User: A phenylalanine on a helix marks the site that this nanobody faces on a putative sorbitol PTS EIIA protein from Staphylococcaceae.

Target: MYKTIIKEFGSMASAFKEDNLFVLFGTSAPEELKDISYIHEVQESNTNFNLNKVSKLIVNDKEFEVEKVGSEAHGNLIELGHISVYLNNNDILPGAISIKGSELPDLDKGDILIFE

Starting nanobody: QVQLVESGGGLVQAGGSLRLSCAASGLTSSKNTMAWFRRAPGKEREFVAAITSSDGSTYYADSVKGRFTISRDHAKNTVSLQMNSLRPEDTAVYYCAASPVDPTELIDFLDIYPYWGQGTRVTVSA

Here is the predicted structure of the unmutated complex.
């Protein structure tokens, strides 16, 4: 289980919803990359957390099935706080996951995300 | 909708030269970075070169420095990769990629580039 909270986000972060994608990045993100990202801070994470074994993403009590995990996604999440989240996509980047659903959630400051 | 279309791939002998082009449409941000990545058979995608829109700064992978030159035509919204002194190890599918920001860090990080072309194949024969 990996639990995190949205602290801030860039002016372009929500625009990627039109591309069926949103981007999370840790608080150490370079300033230019904050413009396209939802910046989050980890609240709780199990010492044995492994994104490759995650089956769902929970956003404020709404659950999404995780269909696919990119080969670099776990390492990027742990080291940089980075993860790209695609909706219903079988051809994702290495640092991404794909979730199943009808639409991506809207994210705002204070929202809670749980990977489990 | 952003679209990237690569062209210029082909077969070339070692020591030769080739020029790739990428035409971009739908990039509406005033700042954006365009880059080239490549995937050799059986390998992961790797960074080749990038150019920023704001000041035209260029970045190169160590393996191509001094041989490859990235350039950008502002009027046509195209990016080019001039590849000189080609080696068989340069054989790969070359991908154009774009990001709606101009970062100075993590420029070689695939996931900062949400937009990708379909790729153009380059084969360098011995």
């Amino acid at each position: 289980m990996y639990k995190t909270i949205i602290k801030e986000f860039g002016s372009m972060a929500s625009a990627f919803k039109e591309d069926n994608l949103f981007v999370l990045f840790g608080t150490s993100a370079p300033e230019e990359l904050k413009d396209i990202s939802y910046i989050h801070e980890v609240q709780e994470s199990n010492t044995n957390f492994n994104l490759n074994k995650v089956s769902k993403l929970i956003v404020n009590d709404k659950e999404f099935e995780v269909e696919k995990v990119g080969s670099e996604a776990h390492g990027n999440l742990i080291e940089l706080g980075h993860i790209s989240v695609y909706l219903n996509n079988n051809d994702i980047l290495p640092g991404a996951i794909s979730i199943k659903g009808s639409e991506l959630p809207d994210l705002d400051k204070g929202d809670i995300l749980i990977f489990e | 909708q952003v679209q990237l279309v690569e062209s210029g791939g082909g077969l070339v002998q070692a020591g030769g030269s080739l020029r790739l082009s990428c035409a971009a449409s739908g990039l509406t941000s005033s700042k954006n970075t365009m880059a080239w990545f490549r995937r050799a058979p059986g390998k992961e995608r790797e960074f080749v070169a990038a150019i920023t829109s704001s000041d035209g700064s260029t970045y190169y992978a160590d393996s191509v420095k001094g041989r490859f030159t990235i350039s950008r035509d502002h009027a046509k919204n195209t990016v080019s990769l001039q590849m000189n002194s080609l080696r068989p190890e340069d054989t790969a599918v070359y991908y154009c990629a774009a990001s709606p920001v101009d970062p100075t860090e993590l420029i070689d990080f695939l996931d900062i580039y949400p937009y990708w072309g379909q790729g153009t194949r380059v084969t360098v024969s011995a």

How do they meet?

Expert: Every structure and binding outcome here is a computed prediction, not a measurement. Numbering is sequential along each chain, with no antibody scheme.

The binder relies on its CDR3 loop. Its Pro100 and Pro114 rest against that phenylalanine, target Phe16, while its Pro103, Leu106 and Ile112 gather around target Leu33, also helical. Binder Leu110, Asp111 and framework Trp116 meet the target loop running from Leu93 to Gly95. Each step modifies the template, meaning the best design so far.

User: Should the CDR3 mutation Pro103→His bind worse than the start?

Expert: No, it is predicted to bind better, and it becomes the template. Histidine lies against target Leu33, as proline does. Elsewhere, binder Tyr115 gains contact with target Phe16 and binder Asp111 leaves target His82, so the benefit may come from the loop settling differently.

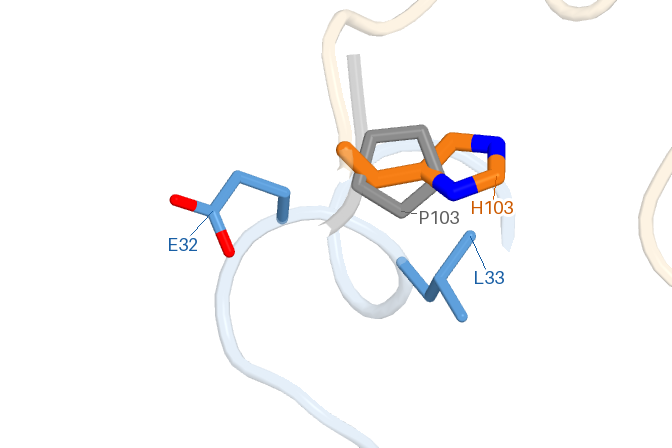
Pro103→His is shown with the old side chain gray, the new one orange, and target Glu32 and Leu33 blue. Only one of the repeated predictions is pictured each time, with dashes for its possible hydrogen bonds; only those that persist from model to model count as bonds in the text.

User: Characterise the effect of Leu106→Met.

Expert: Neutral: predicted binding is about the same, so leucine stays. Methionine keeps target Pro30 and Leu33 and also reaches Phe25, but the extra hydrophobic contact brings no evident gain.

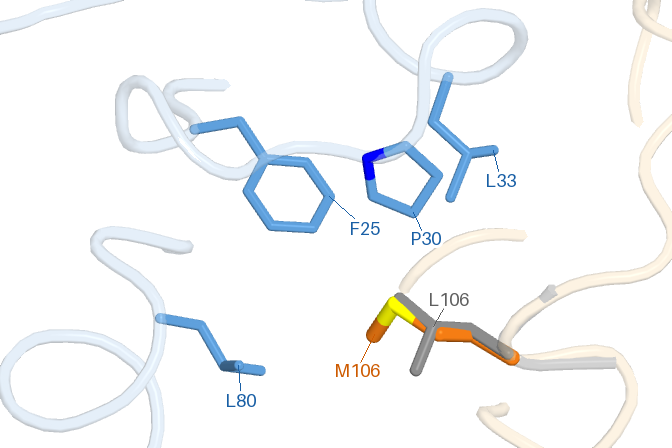
Leu106→Met is shown with target Phe25, Pro30, Leu33 and Leu80.

User: Phe109→Met would impair recognition. True?

Expert: Not true; recognition is predicted to improve, and Met109 joins the template. Both side chains contact target Asn76, Leu80 and His82. A flexible chain may fit this partly polar patch better than a rigid ring, though the contacts alone do not explain the gain.

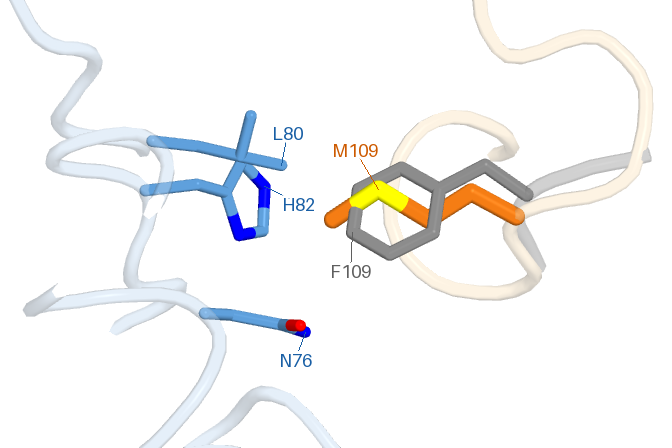
Phe109→Met is shown with target Asn76, Leu80 and His82.

User: Should Glu105→Lys bind worse than the template?

Expert: Yes, it is expected to bind worse, so glutamate stays. Either residue leans on Pro30 in a target loop. The charge reversal may be responsible, but no lost salt bridge supports that idea.

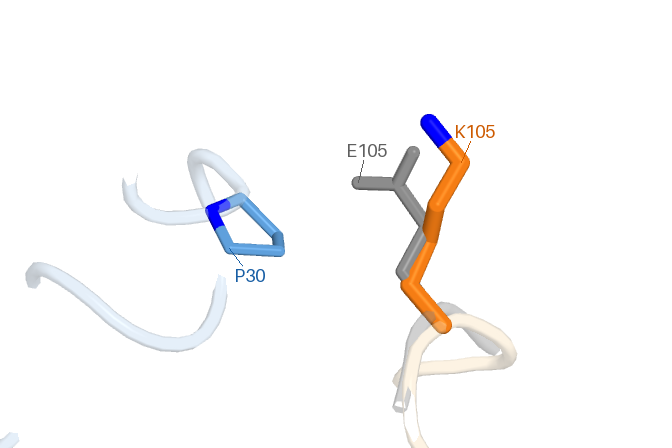
Glu105→Lys is shown beside target Pro30.

User: What is the effect of Asp102→Glu?

Expert: Neutral: modelled binding holds level, and the template is unchanged. Both acids only graze target Glu32. Binder Leu110 picks up target Leu93, without apparent benefit.

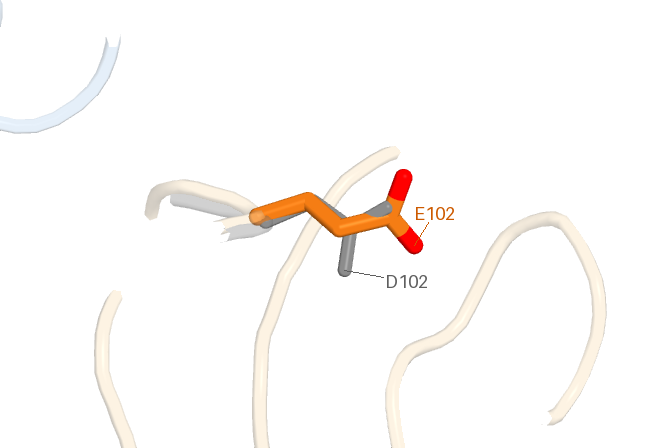
Asp102→Glu is shown with no target residue near enough to draw.

User: Asp102→Leu + Leu110→Val + Tyr113→Phe would impair recognition. True?

Expert: True, predicted recognition is far worse, and the set is dropped. In the template, binder Leu110 sits against target Pro94, while Asp102 and Tyr113 skim target Glu32 and Leu93 respectively. The variant cannot be placed reliably on the target, and no single mutation can be blamed.

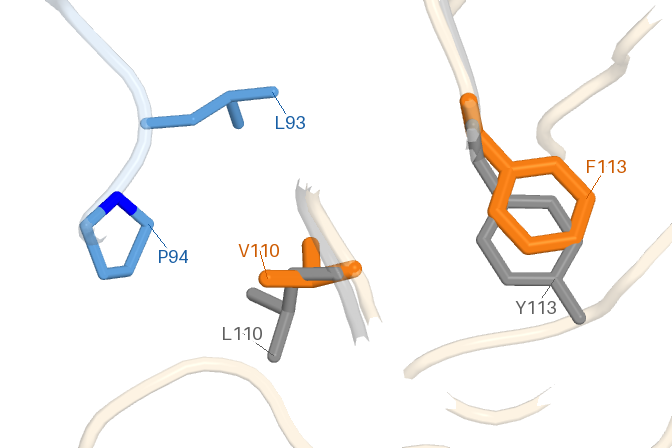
Leu110→Val + Tyr113→Phe, from this step, are shown with target Leu93 and Pro94.

User: Would Tyr115→Ile bind worse than the template?

Expert: No, it is predicted to bind about as well, and tyrosine stays. Isoleucine gives up most of the contact with target Phe16. Meanwhile binder Pro100 gains target Ile36 and binder Val101 gains target Glu32, which may compensate.

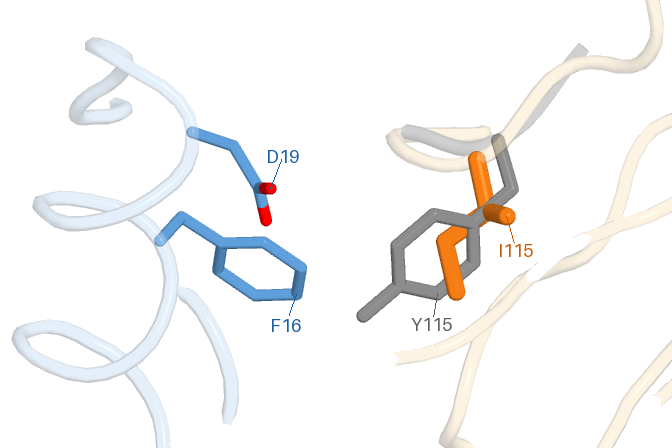
Tyr115→Ile is shown with target Phe16 and Asp19.

User: Characterise Ser99→Leu + Asp102→Glu + His103→Ala.

Expert: Favourable: computed binding improves, and all three enter the template. Where serine only brushes target Ile36, Leu99 settles against target Leu33. Ala103 largely gives up histidine's contact with that leucine, and binder position 102 stays at the fringe of target Glu32. Binder Val101 and Leu110 gain target Glu32 and Leu93 respectively.

Leu99 may be taking over as a more hydrophobic partner for target Leu33. It is never tested alone, however, so the credit belongs to the set, even though Asp102→Glu by itself is neutral in the earlier step.

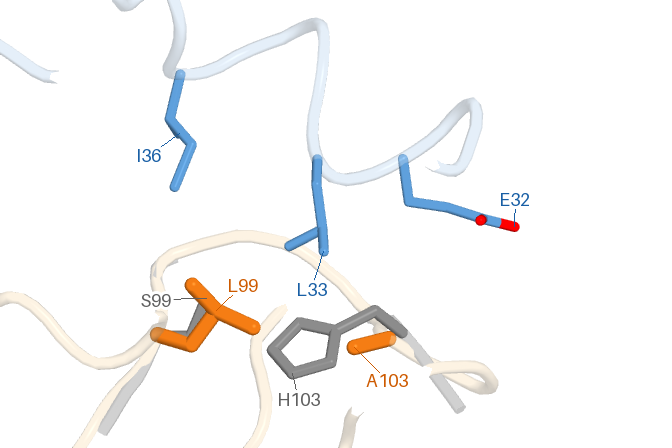
Ser99→Leu + His103→Ala, from this step, are shown with target Glu32, Leu33 and Ile36.

User: Asp108→Ser would impair recognition. True?

Expert: Not true; predicted recognition stays steady, and aspartate remains. Neither side chain makes lasting contact with the target, which probably explains the tolerance.

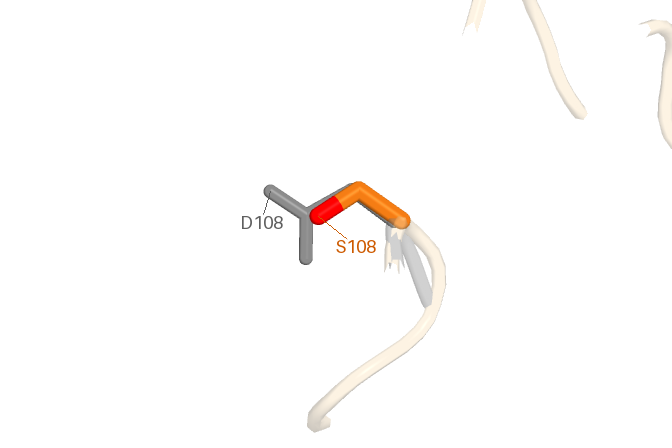
Asp108→Ser is shown with no target residue within drawing range.

User: Should Leu106→Val bind worse than the template?

Expert: Yes, far worse by prediction, so leucine stays. Valine keeps target Leu33 but loses Pro30, and binder Val101 parts from target Glu32. Leucine and methionine both span Pro30 and Leu33, which suggests that the shorter, beta-branched valine lacks the necessary reach.

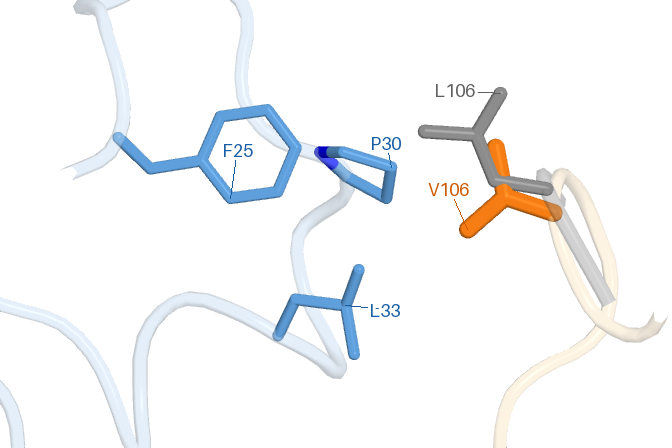
Leu106→Val is shown with target Phe25, Pro30 and Leu33.

User: How does Glu102→Pro affect binding?

Expert: Predicted binding is essentially unaltered, and glutamate stays. Proline makes fuller contact with target Glu32, to no clear advantage. With aspartate and glutamate also performing alike, this binder position seems permissive.

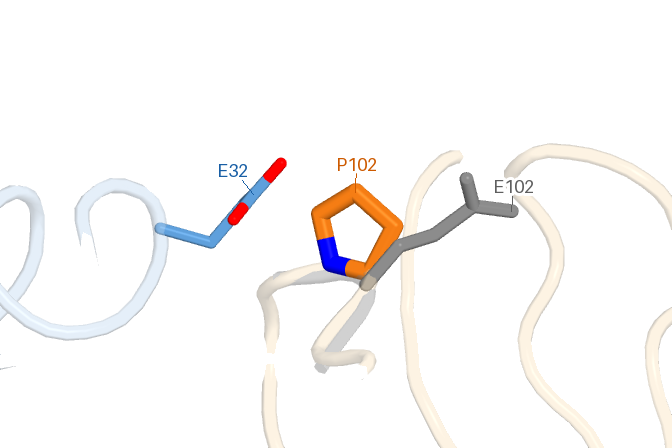
Glu102→Pro is shown beside target Glu32.

User: Glu105→Trp would impair recognition. True?

Expert: True, modelled recognition suffers, and the template stands. Tryptophan still touches target Pro30, so the contacts leave the loss unexplained. Both lysine and tryptophan fall short here, perhaps because the position favours a negative charge or a smaller side chain.

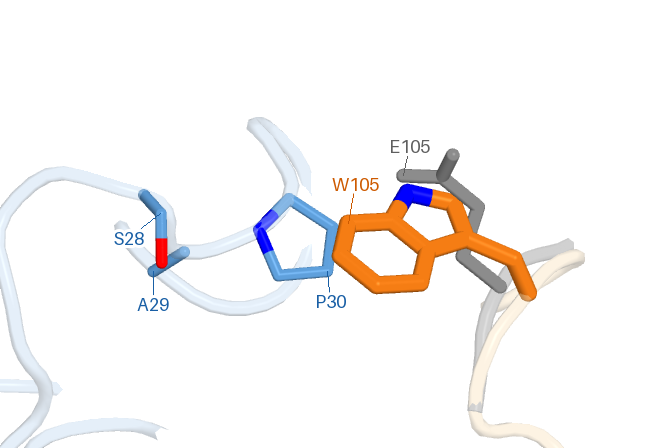
Glu105→Trp is shown with target Ser28, Ala29 and Pro30.

User: Would Pro100→Tyr bind worse than the template?

Expert: Yes, it is expected to bind worse, so proline stays. Tyrosine loses proline's contact with target Phe16 and only grazes Met12, while binder Leu99 comes away from target Leu33. The compact proline ring may both fit the phenylalanine and hold the neighbouring backbone in place.

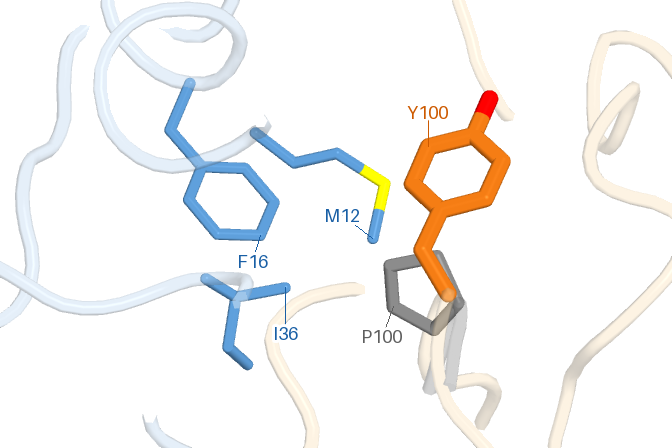
Pro100→Tyr is shown with target Met12, Phe16 and Ile36.

User: Characterise Pro100→Leu + Met109→Glu + Leu110→Asn.

Expert: Strongly unfavourable: predicted binding falls sharply, and none is kept. In the template, Pro100 meets target Phe16, Met109 meets target Leu80 and His82, and Leu110 covers target Leu93 and Pro94. The variant has no dependable bound arrangement. Putting charged or polar groups against hydrophobic surface is a plausible cost, but the three effects cannot be separated.

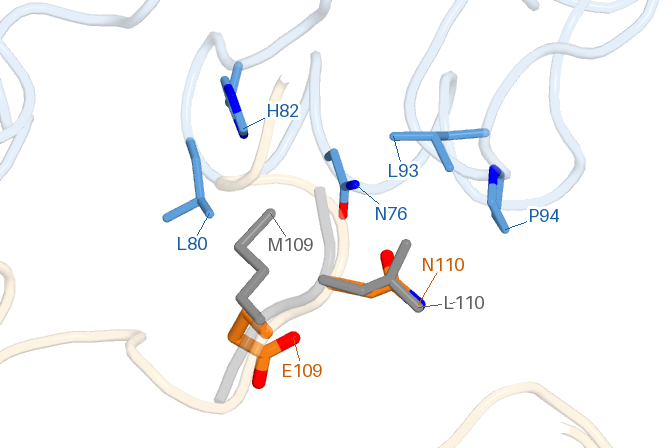
Met109→Glu + Leu110→Asn, from this step, are shown with target Asn76, Leu80, His82, Leu93 and Pro94.

User: Leu106→Ile + Leu110→Phe + Tyr113→Trp would impair recognition. True?

Expert: True, a large loss is predicted, and the template stands. Binder position 106 loses target Pro30 and Leu33, and position 110 loses target Leu93 and Pro94, with neither finding a stable new partner. Trp113 makes a backbone hydrogen bond with target Tyr86, whereas tyrosine only skims target Leu93. All three replacements are hydrophobic, so shape may be the problem, though this step isolates none of them.

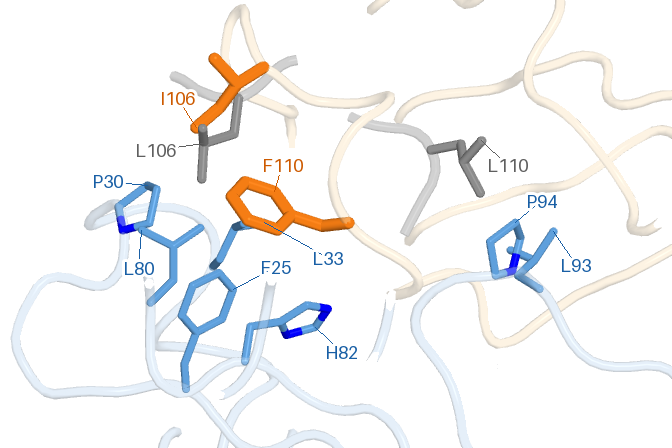
Leu106→Ile + Leu110→Phe, from this step, are shown with target residues including Pro30, Leu33, Leu93 and Pro94.

User: Which design comes out best?

Expert: The template carrying Ser99→Leu + Asp102→Glu + Pro103→Ala + Phe109→Met relative to the start. It is predicted to bind far better than the starting nanobody, and its interface is modelled with confidence.

Its sequence is: QVQLVESGGGLVQAGGSLRLSCAASGLTSSKNTMAWFRRAPGKEREFVAAITSSDGSTYYADSVKGRFTISRDHAKNTVSLQMNSLRPEDTAVYYCAALPVEATELIDMLDIYPYWGQGTRVTVSA

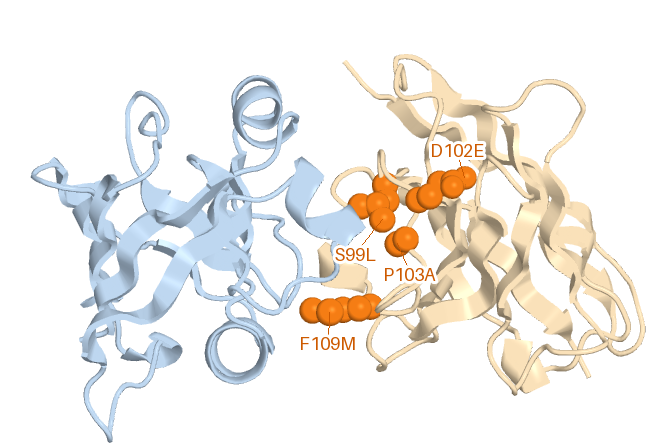
The whole final complex is shown with the target pale blue, the binder pale orange, and side chains that differ from the start as orange spheres.

User: What does this target want from a binder?

Expert: The predictions favour a CDR3 with closely fitted, mostly hydrophobic side chains. Binder Leu99, Leu106 and Ile112 surround target Leu33, and position 106 does best with leucine or methionine, long enough to reach target Pro30 too. Binder Pro100, Pro114 and Tyr115 cover target Phe16. Methionine is preferred over phenylalanine at binder position 109, against target Leu80 and His82. Binder Leu110 lies on target Leu93 and Pro94, with framework Trp116 also on Leu93.

Among polar residues, binder Glu105 fares better than either replacement. In the final model, binder Asp111 hydrogen-bonds to target Asn76 and the Gly95 backbone, though no step tests it. Binder Tyr115 hydrogen-bonds to target Asp19, yet isoleucine is tolerated there, as are the single mutations at binder positions 102 and 108.

The predictions argue against valine at binder position 106, tyrosine at 100, and lysine or tryptophan at 105. They also suggest caution with Leu110: every combination replacing it fares far worse, although it is never changed alone.